# Reshaping a minibinder for a gamma-glutamylcyclotransferase family protein

The surface this binder covers is made mostly of loops, with parts of helices and strands, and mixes aromatic and aliphatic side chains with polar groups. It belongs to a gamma-glutamylcyclotransferase family protein from Syntrophomonadaceae.

Target sequence: MIRVFVYGTLMRGGHYHQQFLTGHKFLGNGVISGYALYGLGSYPGVVPEKGEQVRGEVYGIDWKTLHKIDILEDNGSLYNRKRVRVVMADGRTTRAYVYVWNGPVRLEDRVAYEDQPWSG

The binder is a 91-residue helical protein that meets the target chiefly through helix 2.

Starting sequence: ENLKERAEKIIEKVKKLDPNPDFGIRVFRVHSAIYLLAHYEELTEEQRKKAEEANKKIEKVEKLVNEGKIEEAKKEFEKLIKEVEELLKEI

This is the structural model for those sequences.
């Protein structure tokens, strides 16, 4: 089972959730540290930023679904897939893939932890 | 590789490569290309306005998709790709 941490359009209620994650196991809410969340217009991205955190959801998926998400996120170009440690809502730690934005951000578009999860 | 060059590659990929015919993914990638272009430091004021207008138009395409107006969305999307290509040639 492959784990993915999603923080934007792939979350429940998000634009791409049904297309990519329907039928896959929801493992719980979680938080990653060392990343900040930014709005990029109609969708968000996370970038490395010391002292910041991002709220999101963790799903168990297969390799076929991971490949589809790689295509959605243009992995290696728009986003880079990375492995991260996620602190789950129940306190356990797990490892999951996250898609890290590989482009510019504006400081005023940062979404403070208190305003997360992203609602876009 | 500067943000204009990255945007160009995204647009070319969307037009030339179709390993995934999913319209929603094409829209997302073009939106990202426009975002990158709008941040390109070498734009003139007029070119920046065009990039911002393109951003509003791709958001409108996304809204049409969300409303289930897929054929209208596709028509607007094709017009928008041509506008973005013309802007890229100016730069």

All structures here are computed rather than measured, as is every verdict on whether binding rises, falls or holds. Each step makes substitutions in the working design, the best binder so far.

## Step 1: Ile10 to Leu, Phe28 to Lys, His31 to Tyr

Problem. Binder Ile10 rests on target Leu78, Phe28 on target Tyr43 and Leu72, and His31 on target Ser42 and Tyr43. What do leucine, lysine and tyrosine do in their places?

Solution. Computed binding goes down sharply, and no reliable bound arrangement emerges. The loss cannot be assigned to any one substitution.

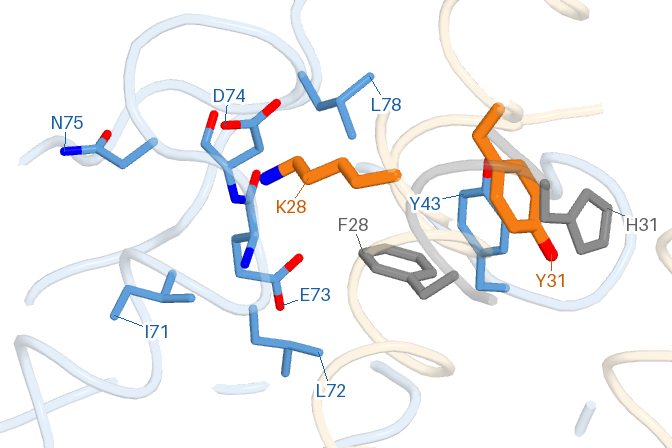
Phe28 to Lys and His31 to Tyr, overlaid on the earlier pose near target Tyr43, Leu72 and Glu73, with old side chains gray, new ones orange and target residues blue. Only one of the repeated predictions is pictured each time, with dashes for its possible hydrogen bonds; the text follows the consensus of the predictions, so the two can differ.

## Step 2: Gly24 to Leu, Phe28 to Lys, Val61 to Ile

Problem. Binder Gly24 hydrogen-bonds through its backbone to target Tyr16, Phe28 lies against target Tyr43 and Leu72, and Val61 in helix 3 has no steady partner. How does this combination fare?

Solution. Computed binding holds level, and the working design stays. Leu24 keeps the backbone bond and leans on target Tyr16. Lys28 lies along target Tyr16, Tyr43 and Leu72 and forms a salt bridge with Glu73, which may compensate for the missing ring.

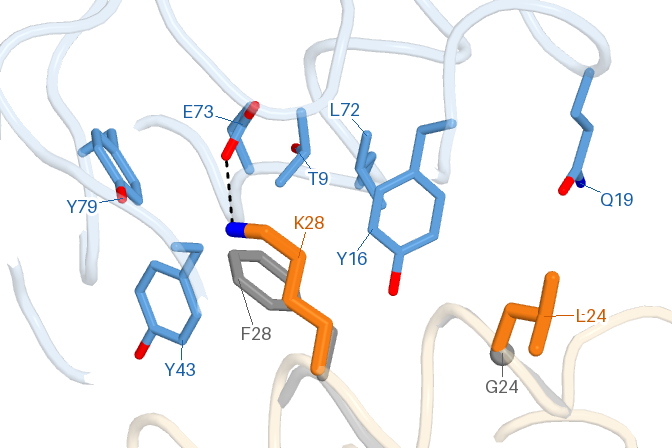
Phe28 to Lys and Gly24 to Leu, with target Tyr16, Tyr43, Leu72 and Glu73.

## Step 3: Lys13 to Leu, Leu36 to Thr, Asn66 to Gln

Problem. Binder Lys13 forms a salt bridge with target Asp74, Leu36 covers target Trp101 and Pro104, and Asn66 hydrogen-bonds to target His15. What follows from replacing them?

Solution. The modelled interaction gets much weaker, leaving the binder's placement uncertain. Lost charge pairing and reduced nonpolar cover are both plausible causes.

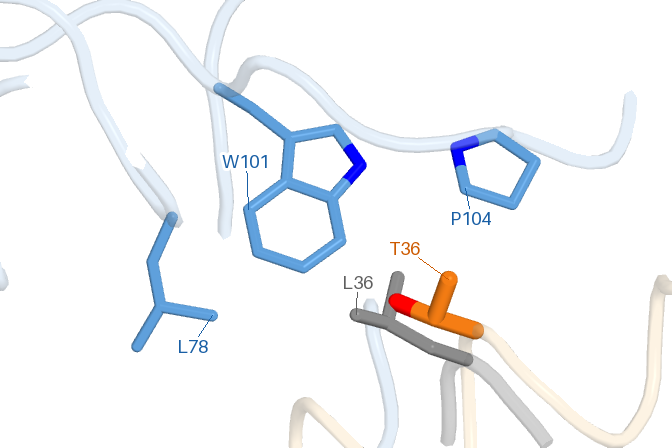
Leu36 to Thr, with target Leu78, Trp101 and Pro104.

## Step 4: Arg6 to Met, Asn20 to Asp

Problem. From helix 1, binder Arg6 hydrogen-bonds to the backbone of target Ser77 and Asn102. Binder Asn20, in a loop, grazes target Ile71. Which way does binding move?

Solution. The pair is predicted to destabilize the complex greatly. Met6 only brushes target Ser77, and Asp20 has no lasting contact. Methionine's side chain cannot donate hydrogen bonds, which probably contributes.

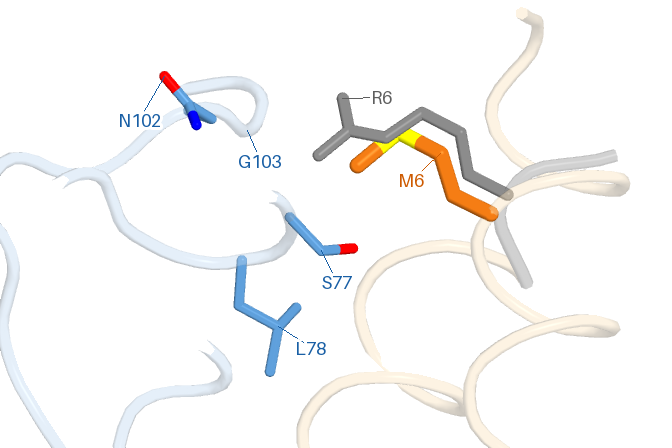
Arg6 to Met, with target Ser77, Leu78 and Asn102.

## Step 5: Arg6 to Asn

Problem. What happens when asparagine alone replaces the binder arginine that reaches target Ser77 and Asn102?

Solution. Computed binding drops steeply, with no dependable pose. Asparagine can donate hydrogen bonds, so arginine's length or charge appears to matter.

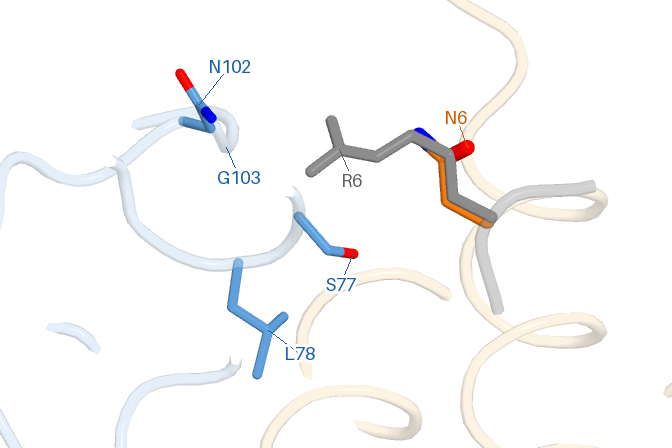
Arg6 to Asn, with target Ser77, Asn102 and Gly103.

## Step 6: Phe28 to Tyr, Arg29 to Met, Glu59 to Lys

Problem. Binder Phe28 touches target Tyr43 and Leu72. Its neighbor Arg29 bonds to the backbone of target Ile71 and pairs with Asp74, while binder Glu59 skims target Gly41 and Ser42. What is the net effect?

Solution. The modelled interaction gets weaker. Tyr28 adds a hydrogen bond to target Glu73, but Met29 scarcely reaches target Asp74, and Lys59 only grazes target Ser42. Losing the polar anchor at position 29 may outweigh the gain.

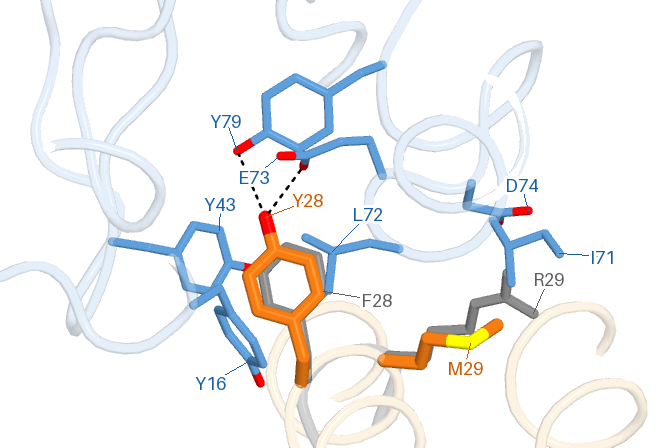
Phe28 to Tyr and Arg29 to Met, with target Ile71, Glu73 and Asp74.

## Step 7: Arg6 to Thr, Phe28 to Lys, His39 to Val

Problem. Binder Arg6 links to target Ser77 and Asn102, Phe28 meets target Tyr43 and Leu72, and His39 sits against target Pro104. How does the complex respond?

Solution. A large destabilization is predicted, and the pose is unreliable. Given step 5, removing Arg6 is a likely cause, though it is not isolated here.

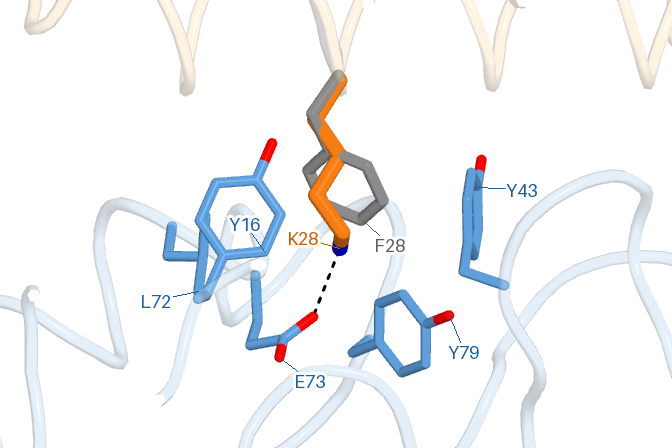
Phe28 to Lys, with target Tyr16, Tyr43 and Glu73.

## Step 8: His31 to Phe

Problem. Binder His31 lies against target Ser42 and Tyr43. What does a nonpolar ring do here?

Solution. Computed binding goes far down, and the binder finds no convincing placement. This design may depend on histidine's polarity or smaller size beside the target loop.

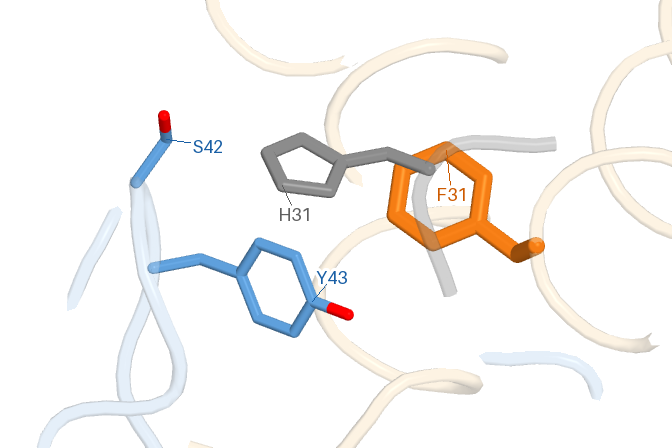
His31 to Phe, overlaid on the earlier pose, with target Ser42 and Tyr43.

## Step 9: Gly24 to Phe, Glu59 to Asp

Problem. Binder Gly24 bonds through its backbone to target Tyr16, and Glu59 lightly touches target Gly41 and Ser42. What comes of enlarging one and shortening the other?

Solution. The modelled interaction becomes much weaker, with no trustworthy pose. Leucine fits at position 24 in step 2, so a rigid ring may be harder to accommodate, but Asp59 could also contribute.

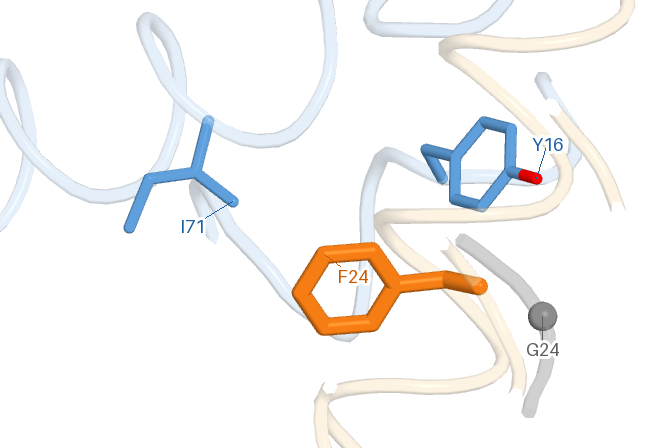
Gly24 to Phe, overlaid on the earlier pose, with target Tyr16 and Ile71.

## Step 10: Tyr35 to Val

Problem. Binder Tyr35 nestles among target Leu40, Trp101 and Pro104 and hydrogen-bonds to that proline's backbone. How does valine compare?

Solution. Valine is predicted to destabilize the complex severely, leaving its geometry unresolved. It has neither tyrosine's reach nor its hydroxyl, and probably cannot fill either role.

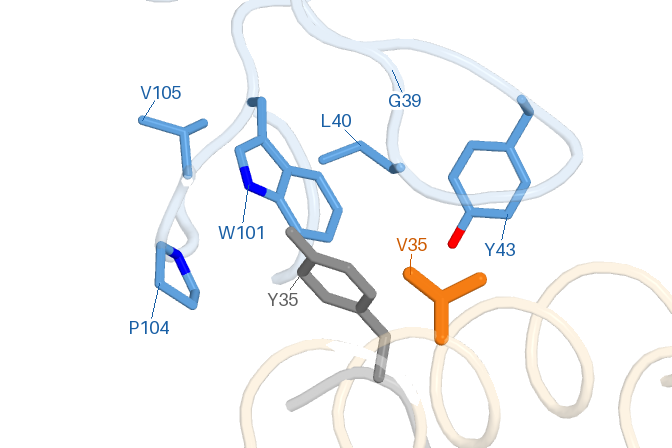
Tyr35 to Val, with target Leu40, Trp101 and Pro104.

## Step 11: Pro21 to Lys, Arg29 to His, Ala38 to Gly

Problem. Binder Arg29 engages target Asp74 and the Ile71 backbone. Binder Pro21, in a loop, and Ala38, in helix 2, have no steady partners. What do these substitutions bring?

Solution. Computed binding goes up greatly, and all three enter the working design. His29 gives up the salt bridge but hydrogen-bonds to the backbone of target Ile71 and Leu72 and rests against Asp74 and Leu78. Binder Lys21 makes no steady contact, while Gly38 brushes target Arg106. Binder His39 now bonds to that arginine, and His31 to target Ser42. A compact donor may suit the exposed backbone, and glycine may make room for the arginine, but the credit cannot be divided.

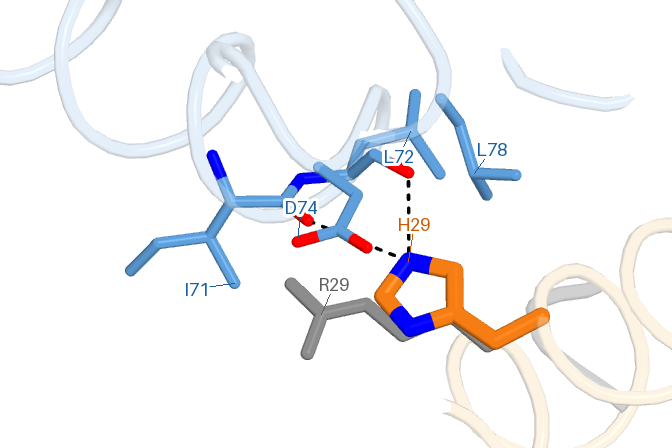
Arg29 to His, with target Ile71, Leu72, Asp74 and Leu78.

## Step 12: Glu59 to Leu, Phe77 to Leu

Problem. Binder Glu59 in helix 3 just reaches target Gly41 and Ser42, while binder Phe77 in helix 4 has no steady target contact. What if both become leucine?

Solution. The modelled interaction gets stronger, and both are carried forward. Neither leucine steadily touches the target. Binder Phe28 gains contact with target Tyr79, while hydrogen bonds to target Arg106 and His15 disappear. These contacts do not readily explain the gain.

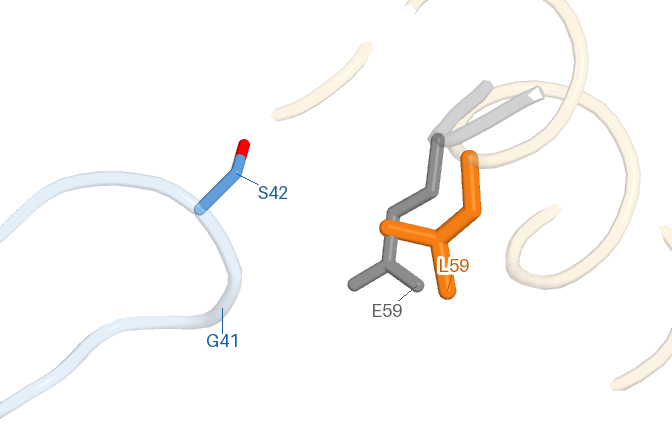
Glu59 to Leu, with target Gly41 and Ser42.

## Step 13: Glu62 to Thr

Problem. Binder Glu62, in helix 3, hydrogen-bonds to target Ser42. What does threonine change?

Solution. Computed binding goes down. Thr62 has no lasting contact, and binder Ser32 loses its backbone bond to target Tyr43. The cost may come from threonine itself, whose branching near the backbone suits helices poorly.

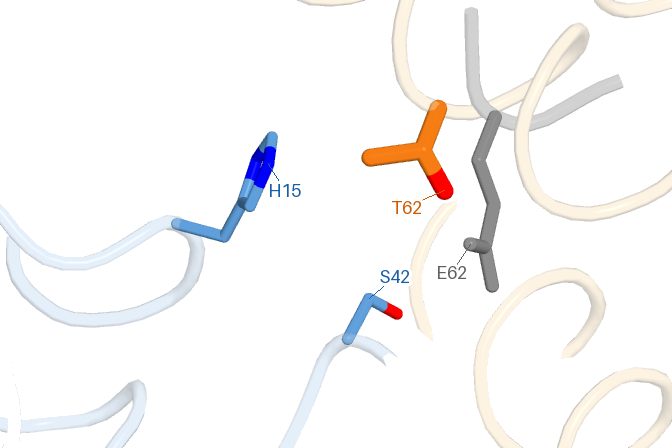
Glu62 to Thr, with target His15 and Ser42.

## Step 14: Phe28 to Lys, His31 to Phe

Problem. Binder Phe28 touches target Tyr43, Leu72 and Tyr79. Binder His31 bonds to target Ser42 and leans on Tyr43. How do lysine and phenylalanine behave together?

Solution. Predicted binding is essentially unchanged, so neither is kept. Lys28 again pairs with target Glu73, and Phe31 spreads along target Leu40 through Tyr43. The contrast with step 8 suggests that tolerance of Phe31 depends on the rest of the binder.

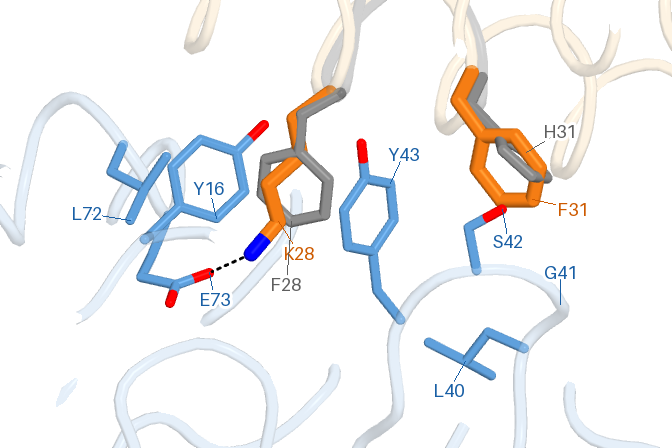
Phe28 to Lys and His31 to Phe, with target Leu40, Ser42, Tyr43 and Glu73.

## Step 15: Ser32 to Phe

Problem. Binder Ser32, midway along helix 2, hydrogen-bonds to target Tyr43 and touches Leu78. What does a large ring do in its place?

Solution. It is predicted to stabilize the complex and joins the working design. Phe32 contacts target Leu40, Tyr43, Leu78, Tyr79 and Trp101, apparently filling a hydrophobic pocket well enough to repay serine's lost bonds. Binder His31 shifts its hydrogen bond from target Ser42 to the Leu40 backbone, and binder His39 regains target Arg106.

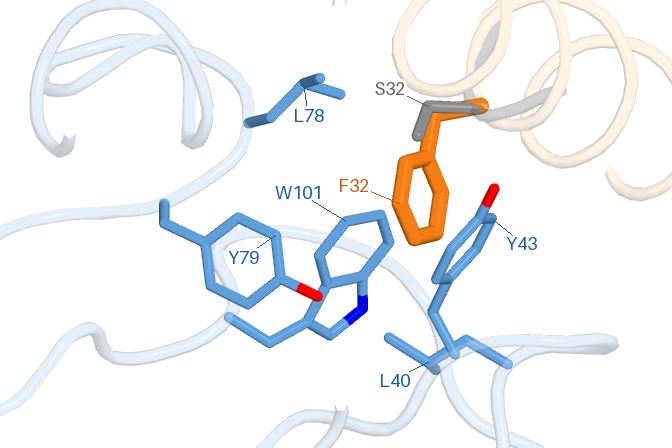
Ser32 to Phe, with target Leu40, Tyr43, Leu78, Tyr79 and Trp101.

## Step 16: Arg6 to Thr, Phe32 to Ile, Leu59 to Phe

Problem. Binder Arg6 holds the backbone of target Ser77 and Asn102, Phe32 occupies the pocket, and Leu59 grazes target Ser42. Where do these substitutions lead?

Solution. The modelled interaction gets weaker. Thr6 merely brushes target Leu78, Ile32 misses target Tyr43 and Tyr79, and Phe59 settles against target Gly41. Binder Phe28 also loses contacts. The missing arginine and a less filled pocket may both contribute.

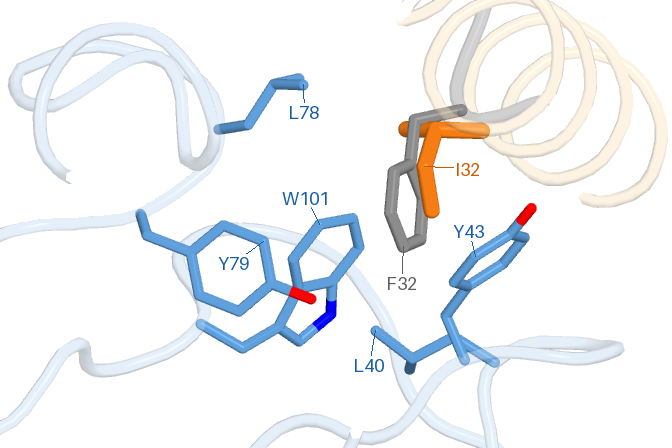
Phe32 to Ile, with target Leu40, Tyr43, Tyr79 and Trp101.

## Step 17: Glu62 to Ser

Problem. Binder Glu62 now lies against target Tyr43 as well as bonding to Ser42. How does serine fare?

Solution. Computed binding stays about the same, and glutamate remains. Ser62 has no steady contact, so the bond looks dispensable here and may not explain step 13.

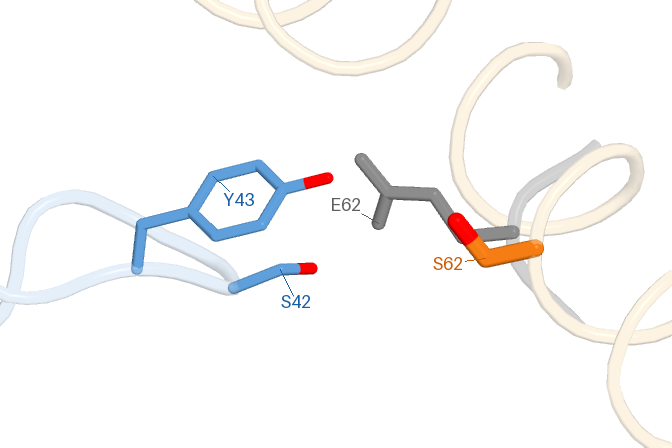
Glu62 to Ser, with target Ser42 and Tyr43.

## Step 18: Leu36 to Phe

Problem. Binder Leu36 covers target Trp101 and Pro104. What is the effect of a larger hydrophobic side chain?

Solution. The complex is predicted to be about as stable, and leucine stays. Phe36 also reaches target Leu78, but binder Phe32 loses target Tyr79, so the changes may cancel.

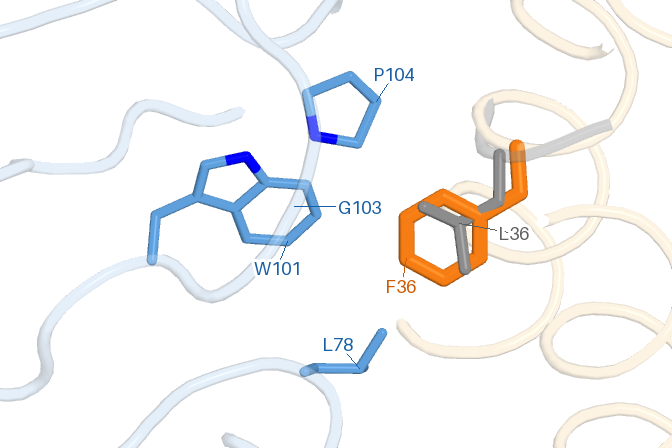
Leu36 to Phe, with target Leu78, Trp101 and Pro104.

## Step 19: Phe28 to Leu

Problem. Binder Phe28 now touches target Tyr16, Tyr43, Leu72, Glu73 and Tyr79. What happens with leucine?

Solution. The modelled interaction holds steady, and phenylalanine is retained. Leu28 keeps target Tyr16, Tyr43 and Leu72, suggesting that covering these matters more than having a ring.

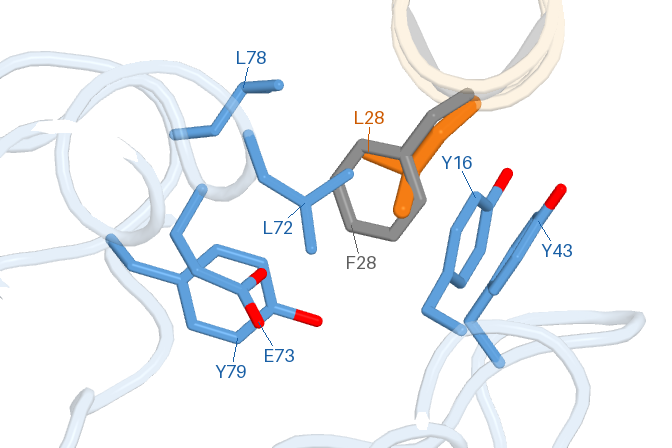
Phe28 to Leu, with target Tyr16, Tyr43 and Leu72.

## The resulting design

The best design is that of step 15, with computed binding far above the start. It carries Pro21 to Lys, Arg29 to His, Ser32 to Phe, Ala38 to Gly, Glu59 to Leu and Phe77 to Leu.

Final sequence: ENLKERAEKIIEKVKKLDPNKDFGIRVFHVHFAIYLLGHYEELTEEQRKKAEEANKKILKVEKLVNEGKIEEAKKELEKLIKEVEELLKEI

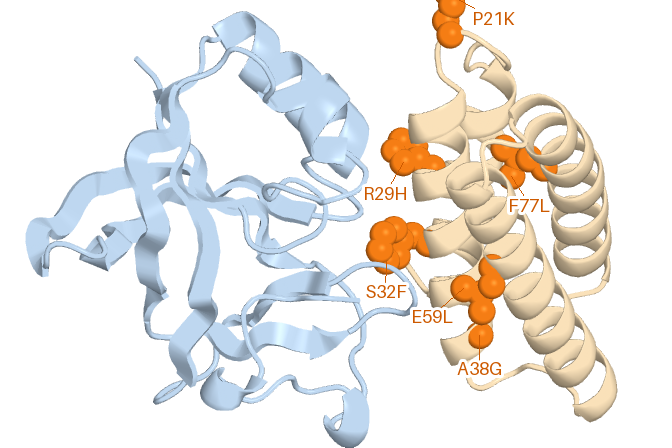
The final complex, with the target pale blue, the binder pale orange and side chains that differ from the start as orange spheres.

## What this target wants from a binder

The predictions favor a helix with an aromatic center: Phe32 in the pocket lined by target Leu40, Tyr43, Leu78, Tyr79 and Trp101, and binder Tyr35 against target Trp101 and Pro104. Around it they favor hydrogen bonds to the target's backbone, from binder Arg6 to target Ser77 and Asn102 and from binder His29 to target Ile71 and Leu72, although His29 is only tested alongside other substitutions.

Other binder positions appear more flexible. Position 28 accepts phenylalanine, leucine or, in some combinations, lysine, all of which offer nonpolar surface. Position 36 takes leucine or phenylalanine, and position 62 glutamate or serine. Histidine is the safer choice at 31.

The predictions argue against replacing Arg6, shrinking Tyr35 to valine and placing threonine at 62. With less certainty, because other substitutions accompany them, they also disfavor phenylalanine at 24, methionine at 29, isoleucine at 32 and threonine at 36.